Student: The target is the CRISPR-associated endoribonuclease Cas2 from Fibrobacter.

Target sequence: MKYLVAFDISNSRRRGRMVKLCLATGFRVQKSVFESFLDSVQVASFENEAEKIIDPDTDSVRLYPIDARADEGVRIVGCGKRIENPAFKVL

Starting antibody Fv: VH: EVQLVESGGGLVQPGGSLRLSCAASEFIFSEYPMSWVRQAPGKGLEWVSVIATKGNTKYADSVKGRFTISRDNSKNTLYLQMNSLRAEDTGVYYCARLDQSYLDYWGQGTLVTVSS VL: DIQMTQSPSSLSASVGDRVTITCQASQDIDDLLNWYQQKPGKAPKLLIFDATTLQTGVPSRFSASGSGTDFTFTISSLQPEDIATYYCHQGLPMPFTFGQGTRLEIK

A model of the two together, with the target as the first chain:
């Protein structure tokens, strides 16, 4: 399933580690926002790894599940092209 | 130091196919997304495709449906299968490593010439 | 797609000169702007990433600044080995896009 992963991490070392984690299964769409493709096992793994990366007092990570209907409904203002692969729709 | 070596370029007729390879060494290949970038003779750089560490892919519109990026992490090798080649696909094809938002290491490229 | 516009397209300068190249993005890319050097017959080489950070081993005469849409690349004292084409690159959304390049020559 597609997830929108958004994070707020001010420390550059921890932020770089989060970006590396997100790039395992997805691609950046905004500076701190990724579109990732995760099954249920991968979501649990992602959450476990993210917990090891973040400082819970200052950092946050949010995972929003995006089903096919929601993905078709995505609207873009400004630039930002939907980039399709076999596992998800064009944005 | 990271090393990337492309191979598989050559002369091919329009409509033909080629498979490019990029051998990676001196880093943990499976931990990095990888990209192909091309450069037509005398022209600028054009991004072609990227593959995530777990295999998800994205393509430039100009190659979508014709090119397939793939990787074999056990062989430290990146591939680009190019089908239905056109004259405008002519250029040097570079393999590059993606770190965060930038392409930090590049191979020396392999030349693809599509000409009748 | 985000268009990247470099200025100038080419320039000629003397050894020791200060050289400035600009890059403009068609929309806000925060600091996700990178600079590459490509010497004749060679592959591109990353010089600067995330707008201002020098890649390891890059001489300190290279620097850059900017954020949002307007970015500047500077060589403080031009050396003979700096003959190259310089490209900016936005790394925010796919497709990645490059400026058209700035060809730098020594006069």
């Amino acid at each position: 399933m597609k997830y929108l992963v958004a994070f707020d991490i001010s420390n550059s070392r921890r932020r770089g580690r989060m970006v590396k984690l997100c790039l395992a299964t997805g691609f950046r769409v905004q500076k701190s926002v990724f579109e990732s493709f995760l099954d249920s096992v991968q979501v649990a793994s992602f959450e476990n790894e993210a917990e090891k990366i973040i400082d819970p007092d200052t950092d946050s990570v949010r995972l929003y599940p995006i089903d096919a209907r929601a993905d078709e409904g995505v609207r873009i203002v400004g630039c930002g092209k939907r980039i399709e692969n076999p596992a998800f729709k064009v944005l | 130091e990271v090393q990337l070596v492309e191979s598989g370029g050559g002369l091919v007729q329009p409509g033909g196919s080629l498979r490019l390879s990029c051998a990676a060494s001196e880093f943990i290949f499976s931990e990095y997304p990888m990209s192909w970038v091309r450069q037509a003779p005398g022209k600028g750089l054009e991004w072609v495709s990227v593959i995530a560490t777990k295999g998800n892919t994205k393509y430039a519109d100009s190659v979508k449906g014709r090119f397939t990026i793939s990787r074999d992490n056990s062989k430290n090798t990146l591939y680009l299968q190019m089908n239905s080649l056109r004259a405008e696909d002519t250029g040097v094809y570079y393999c590059a490593r993606l770190d965060q938002s930038y392409l930090d290491y590049w191979g020396q490229g392999t030349l693809v010439t599509v000409s009748s | 797609d985000i268009q990247m516009t470099q200025s100038p397209s080419s320039l000629s300068a003397s050894v020791g000169d200060r050289v400035t190249i600009t890059c403009q993005a068609s929309q806000d890319i925060d600091d996700l702007l990178n600079w590459y050097q490509q010497k004749p017959g060679k592959a591109p080489k990353l010089l600067i990433f995330d707008a201002t950070t020098l890649q390891t081993g890059v001489p300190s005469r290279f620097s850059a600044s900017g954020s949002g849409t307007d970015f500047t690349f500077t060589i403080s004292s031009l050396q003979p080995e700096d003959i190259a084409t310089y490209y900016c690159h936005q790394g925010l959304p796919m497709p990645f896009t490059f400026g058209q390049g700035t060809r730098l020559e020594i006069k």

All structures and effects on binding here come from a computer model, not from measurement.

Numbering sequentially along the antibody's heavy chain (HC) and light chain (LC), what does HC K54L/N56V do?

Tutor: It gives a predicted gain and becomes the current lead. HC L54 keeps the lysine's contacts with target A24 and T25, including a backbone hydrogen bond to A24. HC V56 gives up the asparagine's hydrogen bond to target T25, but rests against T25, F27 and F37. Nonpolar side chains seem to suit this aromatic patch, though neither mutation can be credited alone.

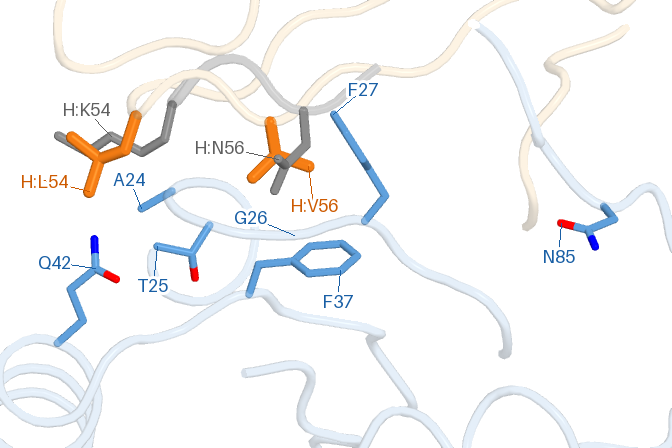
HC K54L/N56V near target A24, T25, F27 and F37, with old side chains gray, new ones orange and target residues blue. Here and below, any dashes link polar atoms that lie close in one sampled model; the text goes by what most predictions agree on, which may be fewer bonds.

Student: What about HC D99M/S101W?

Tutor: That is a large predicted loss. HC D99 and S101 only graze target K20 and R28, respectively, and the variant cannot be placed reliably. Two bulky nonpolar groups may fit poorly beside those basic residues.

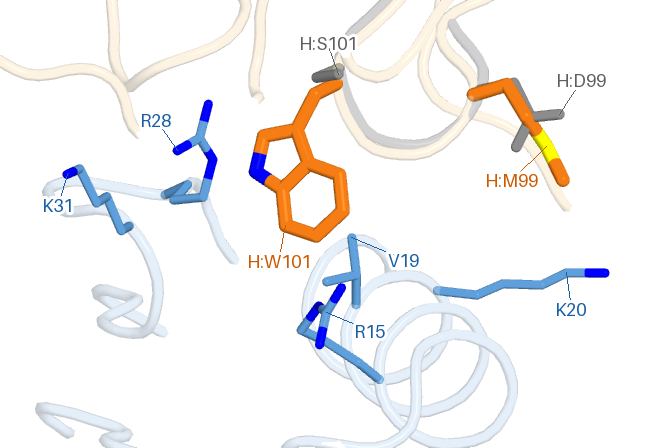
HC D99M/S101W with target V19, K20 and R28.

Student: How does LC L92F/M94F fare?

Tutor: It is strongly disfavored by the calculation. In the current lead, LC L92 lies against target Q30 and K31, and LC M94 against target F27. The rigid rings may not fit these spaces, but the variant's binding geometry is too uncertain to tell.

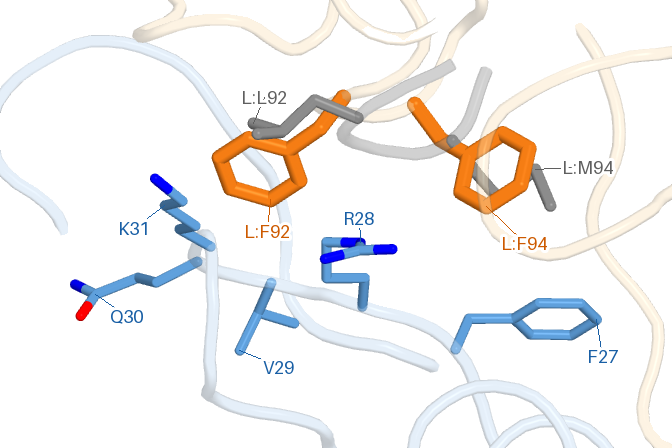
LC L92F/M94F beside target F27, Q30 and K31.

Student: And HC I51L with LC L92Y?

Tutor: The pair is much less likely to bind, by the model. HC I51 has only a marginal contact with target F27, while LC L92 meets target Q30 and K31. No dependable complex emerges. A ring at LC 92 is again a suspect, but so is the heavy-chain mutation.

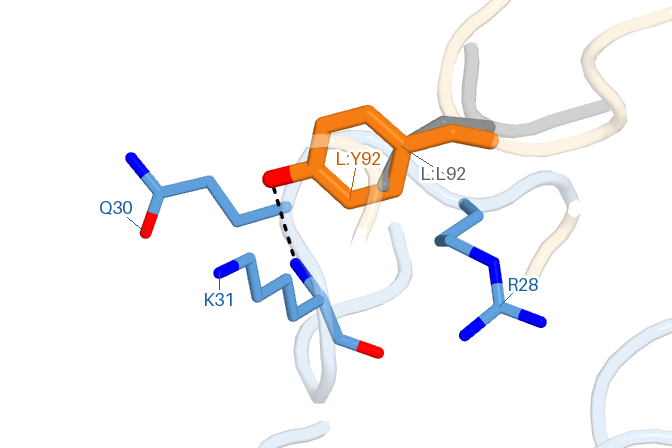
LC L92Y with target R28, Q30 and K31.

Student: What happens with HC A52Y/K58M?

Tutor: It is expected to reduce affinity sharply. Both original residues touch target F27, and the model cannot settle where the variant sits. Tyrosine may need more room than the alanine's site offers.

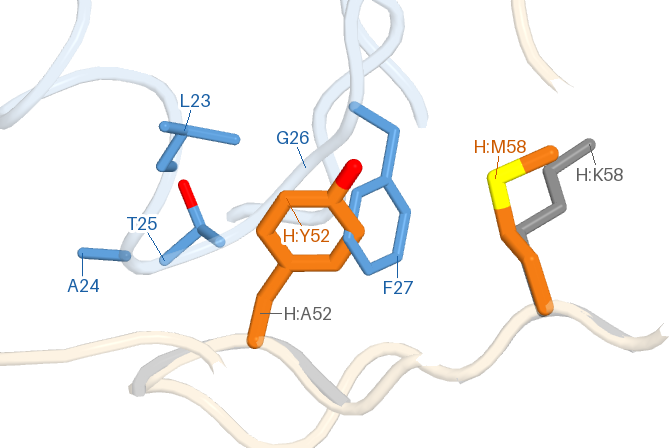
HC A52Y/K58M, overlaid on the earlier design's pose, near target T25, G26 and F27.

Student: How about HC P33F with LC L92S?

Tutor: It is far inferior by the score. HC P33 sits against target L23, and LC L92 against target Q30 and K31. The new contacts are uncertain, but replacing proline could reshape its loop, and serine offers less nonpolar surface than leucine.

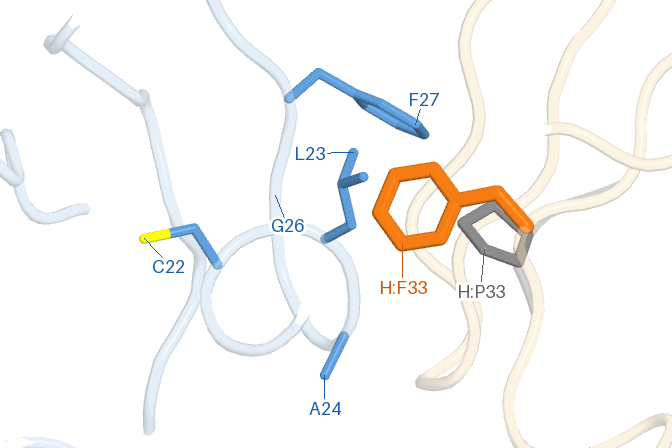
HC P33F, superimposed on the earlier design's pose, near target L23, A24 and F27.

Student: What does HC I51Y/D99N give?

Tutor: A large predicted loss, with no trustworthy binding mode. HC I51 and D99 merely brush target F27 and K20, so direct contacts explain little. They may matter more for holding their own loops in shape.

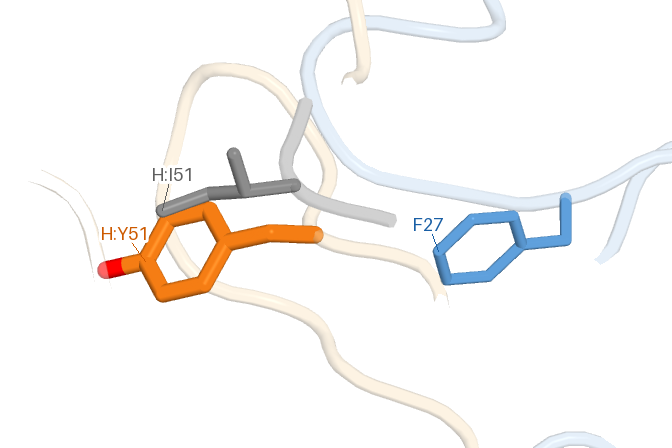
HC I51Y beside target F27.

Student: And HC G55R with LC D30Y?

Tutor: The calculation disfavors it. Neither residue at HC 55 makes a lasting target contact. LC Y30 still touches target K31 but cannot form the aspartate's salt bridge, a plausible cost despite a new contact between HC Q100 and target G16.

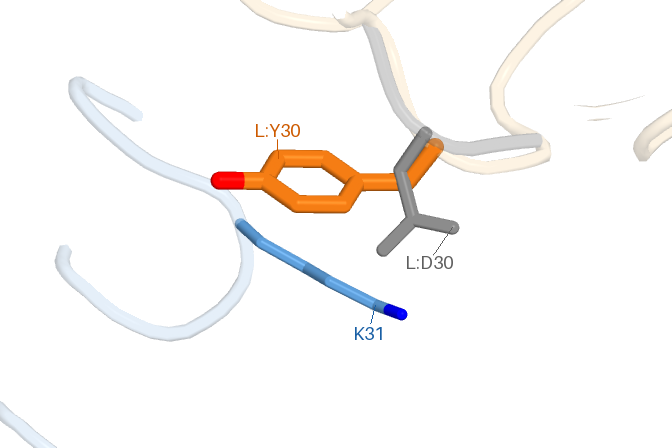
LC D30Y beside target K31.

Student: What follows from HC L98N/S101L?

Tutor: By the model, binding becomes much less likely. HC L98 lightly touches target L23, and HC S101 target R28. The variant's placement is unresolved, but it would put a polar group near a leucine and a greasy one near an arginine, both possible mismatches.

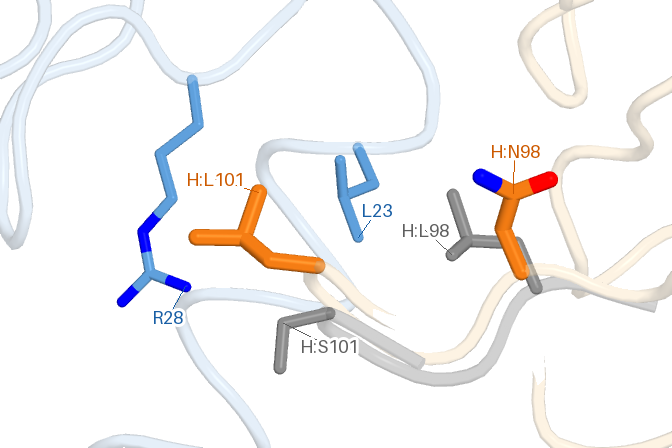
HC L98N/S101L with target L23 and R28.

Student: What about HC K58Q alone?

Tutor: It is expected to enhance affinity and joins the current lead. Glutamine keeps the lysine's contact with target F27, reaches I83 and hydrogen-bonds to the backbone of E84. Lysine also reaches target I83 in the starting design, so the amide's hydrogen bond is the likelier explanation.

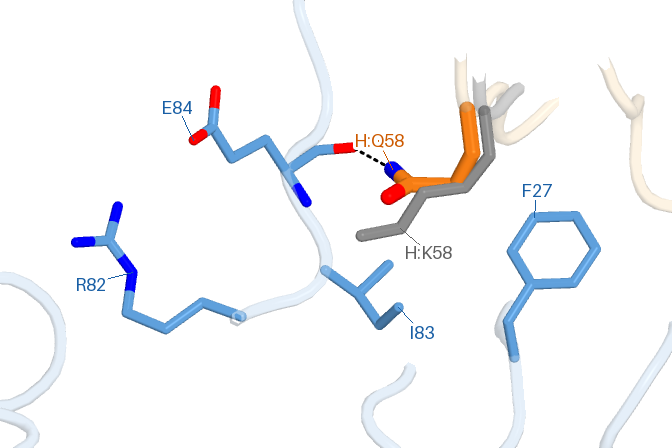
HC K58Q with target F27, I83 and E84.

Student: How does HC T53Q with LC L92Q compare?

Tutor: By the score, it is far inferior. HC T53 shares a backbone hydrogen bond with target L23, whereas HC Q53 instead touches target A24 and bonds to its backbone. LC Q92 retains the leucine's neighbors, target R28, Q30 and K31. The shifted bond or the added polarity at LC 92 could be responsible.

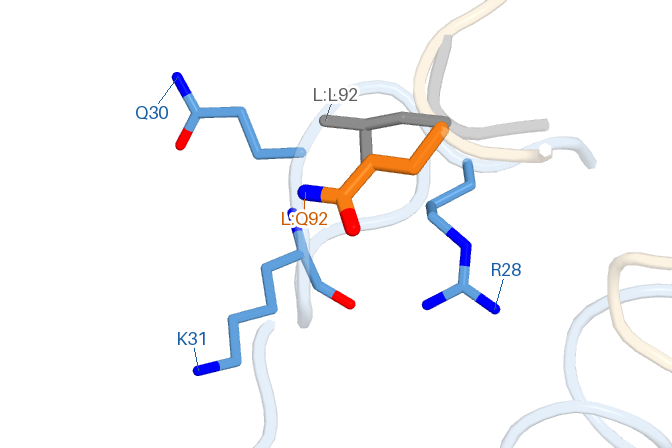
LC L92Q among target R28, Q30 and K31.

Student: And HC T57L?

Tutor: That brings a predicted loss. HC T57 skims target F27, E84 and P86, while leucine makes fuller contact with P86. The contacts do not explain this result.

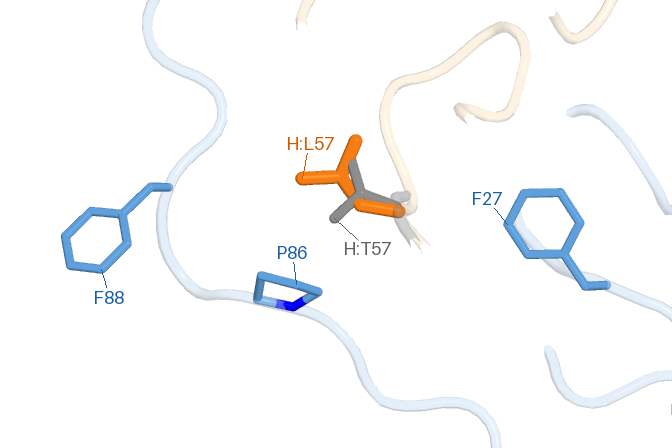
HC T57L near target F27, P86 and F88.

Student: What does HC V56T/Q58K do?

Tutor: It is heavily disfavored by the calculation. HC T56 keeps the valine's contacts, adds target P86 and hydrogen-bonds to the target T25 backbone. HC K58 still touches target F27 and I83 but lacks the bond to E84. Undoing the earlier glutamine gain probably contributes, and a hydroxyl beside the aromatic patch may cost something too.

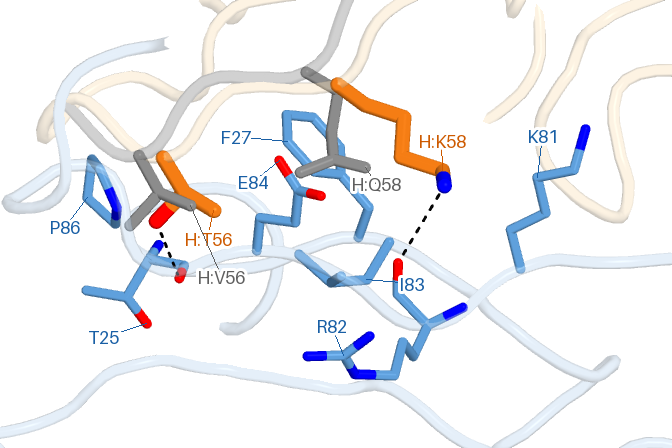
HC V56T/Q58K with target T25, F27, I83 and E84.

Student: How about HC I51W/G55M?

Tutor: It is expected to reduce affinity greatly. HC I51 and G55 have only glancing contacts with target F27 and A24, and the variant has no clear docking position. Tryptophan might crowd the antibody's own fold, or losing glycine might strain the turn.

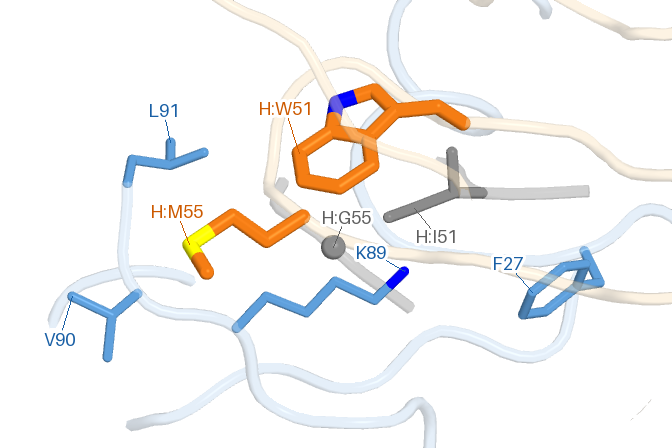
HC I51W/G55M with target F27, K89, V90 and L91.

Student: What comes of LC M94L/F96W?

Tutor: It is superior by the score and becomes the current lead. LC L94 meets target F27 as methionine does, and neither ring at LC 96 contacts the target consistently. Elsewhere, HC T53 gains contact with target A24, and HC L98 with target L23. This suggests an indirect improvement in how the antibody sits, arising from either mutation or both.

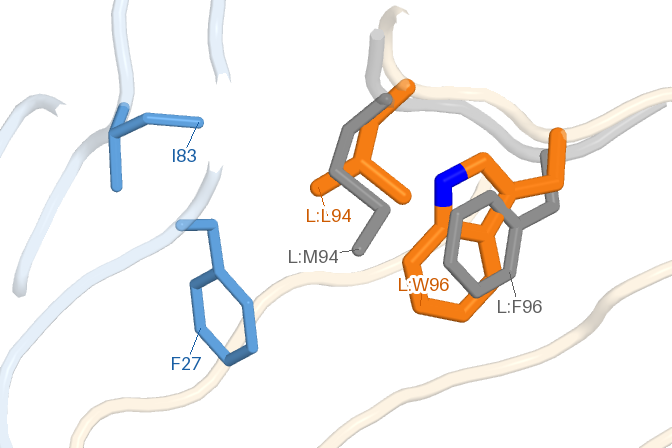
LC M94L/F96W near target F27 and I83.

Student: And HC S101G with LC D30Q?

Tutor: This variant is less likely to bind, by the model. HC 101 stays at the fringe of target R28. LC Q30 remains against target K31, which LC L32 now also touches, but the salt bridge disappears. As with tyrosine there, the missing charge is a reasonable suspect, though glycine may also loosen the heavy-chain loop.

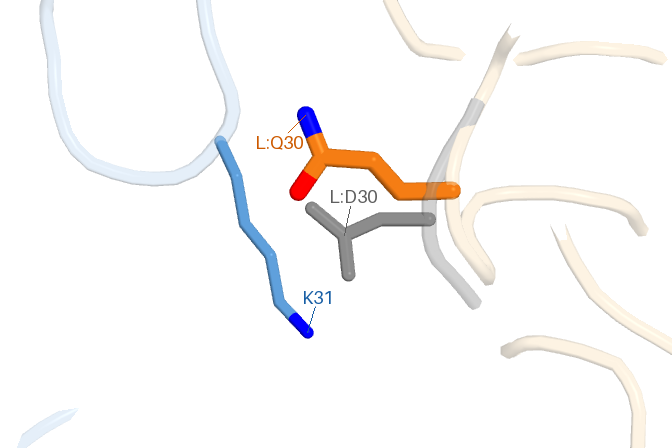
LC D30Q beside target K31.

Student: What about HC A52K/L98Q?

Tutor: The result is a large predicted loss. HC K52 extends beyond the alanine's contact with target F27 to T25 and G26, bonding to the G26 backbone, while HC Q98 largely lets go of target L23. HC P33 also loses that leucine, and the backbone bonds from HC T53 to target L23 and HC L54 to target A24 vanish. New bonds from HC T53 to target A24, and contact between HC L54 and target Q42, apparently do not compensate.

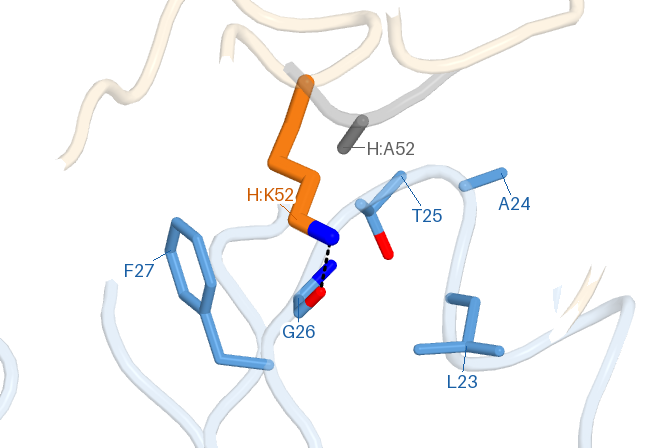
HC A52K with target L23, T25, G26 and F27.

Student: Which design is best overall?

Tutor: The one carrying HC K54L/N56V/K58Q and LC M94L/F96W. It shows a large predicted gain over the start, and its interface is modelled with confidence.

Final sequence: VH: EVQLVESGGGLVQPGGSLRLSCAASEFIFSEYPMSWVRQAPGKGLEWVSVIATLGVTQYADSVKGRFTISRDNSKNTLYLQMNSLRAEDTGVYYCARLDQSYLDYWGQGTLVTVSS VL: DIQMTQSPSSLSASVGDRVTITCQASQDIDDLLNWYQQKPGKAPKLLIFDATTLQTGVPSRFSASGSGTDFTFTISSLQPEDIATYYCHQGLPLPWTFGQGTRLEIK

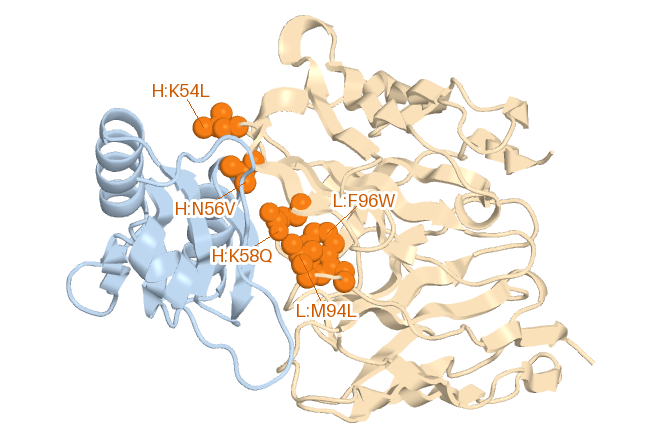
The whole final complex, with the target pale blue, the binder pale orange and side chains that differ from the start as orange spheres.

Student: So what does this target want from a binder?

Tutor: The predictions favor compact nonpolar side chains around target F27, supplied by HC V50, A52 and V56 and LC L94. HC P33 and L98 cover target L23, while HC T53 and L54 form backbone bonds with target L23 and A24. The clearest single preference is glutamine at HC 58, bonding to the target E84 backbone.

Around that core, the favored design pairs acids with lysines: LC D30 and D31 with target K31, and HC D61 with target K81. It keeps leucine at LC 92, against target R28 and Q30.

The predictions argue against leucine at HC 57. They also disfavor variants that enlarge HC 52, make HC 98 polar, neutralize LC D30, or replace LC L92 or HC I51, G55, D99 or S101. Those warnings come from paired mutations, so each position's share remains uncertain.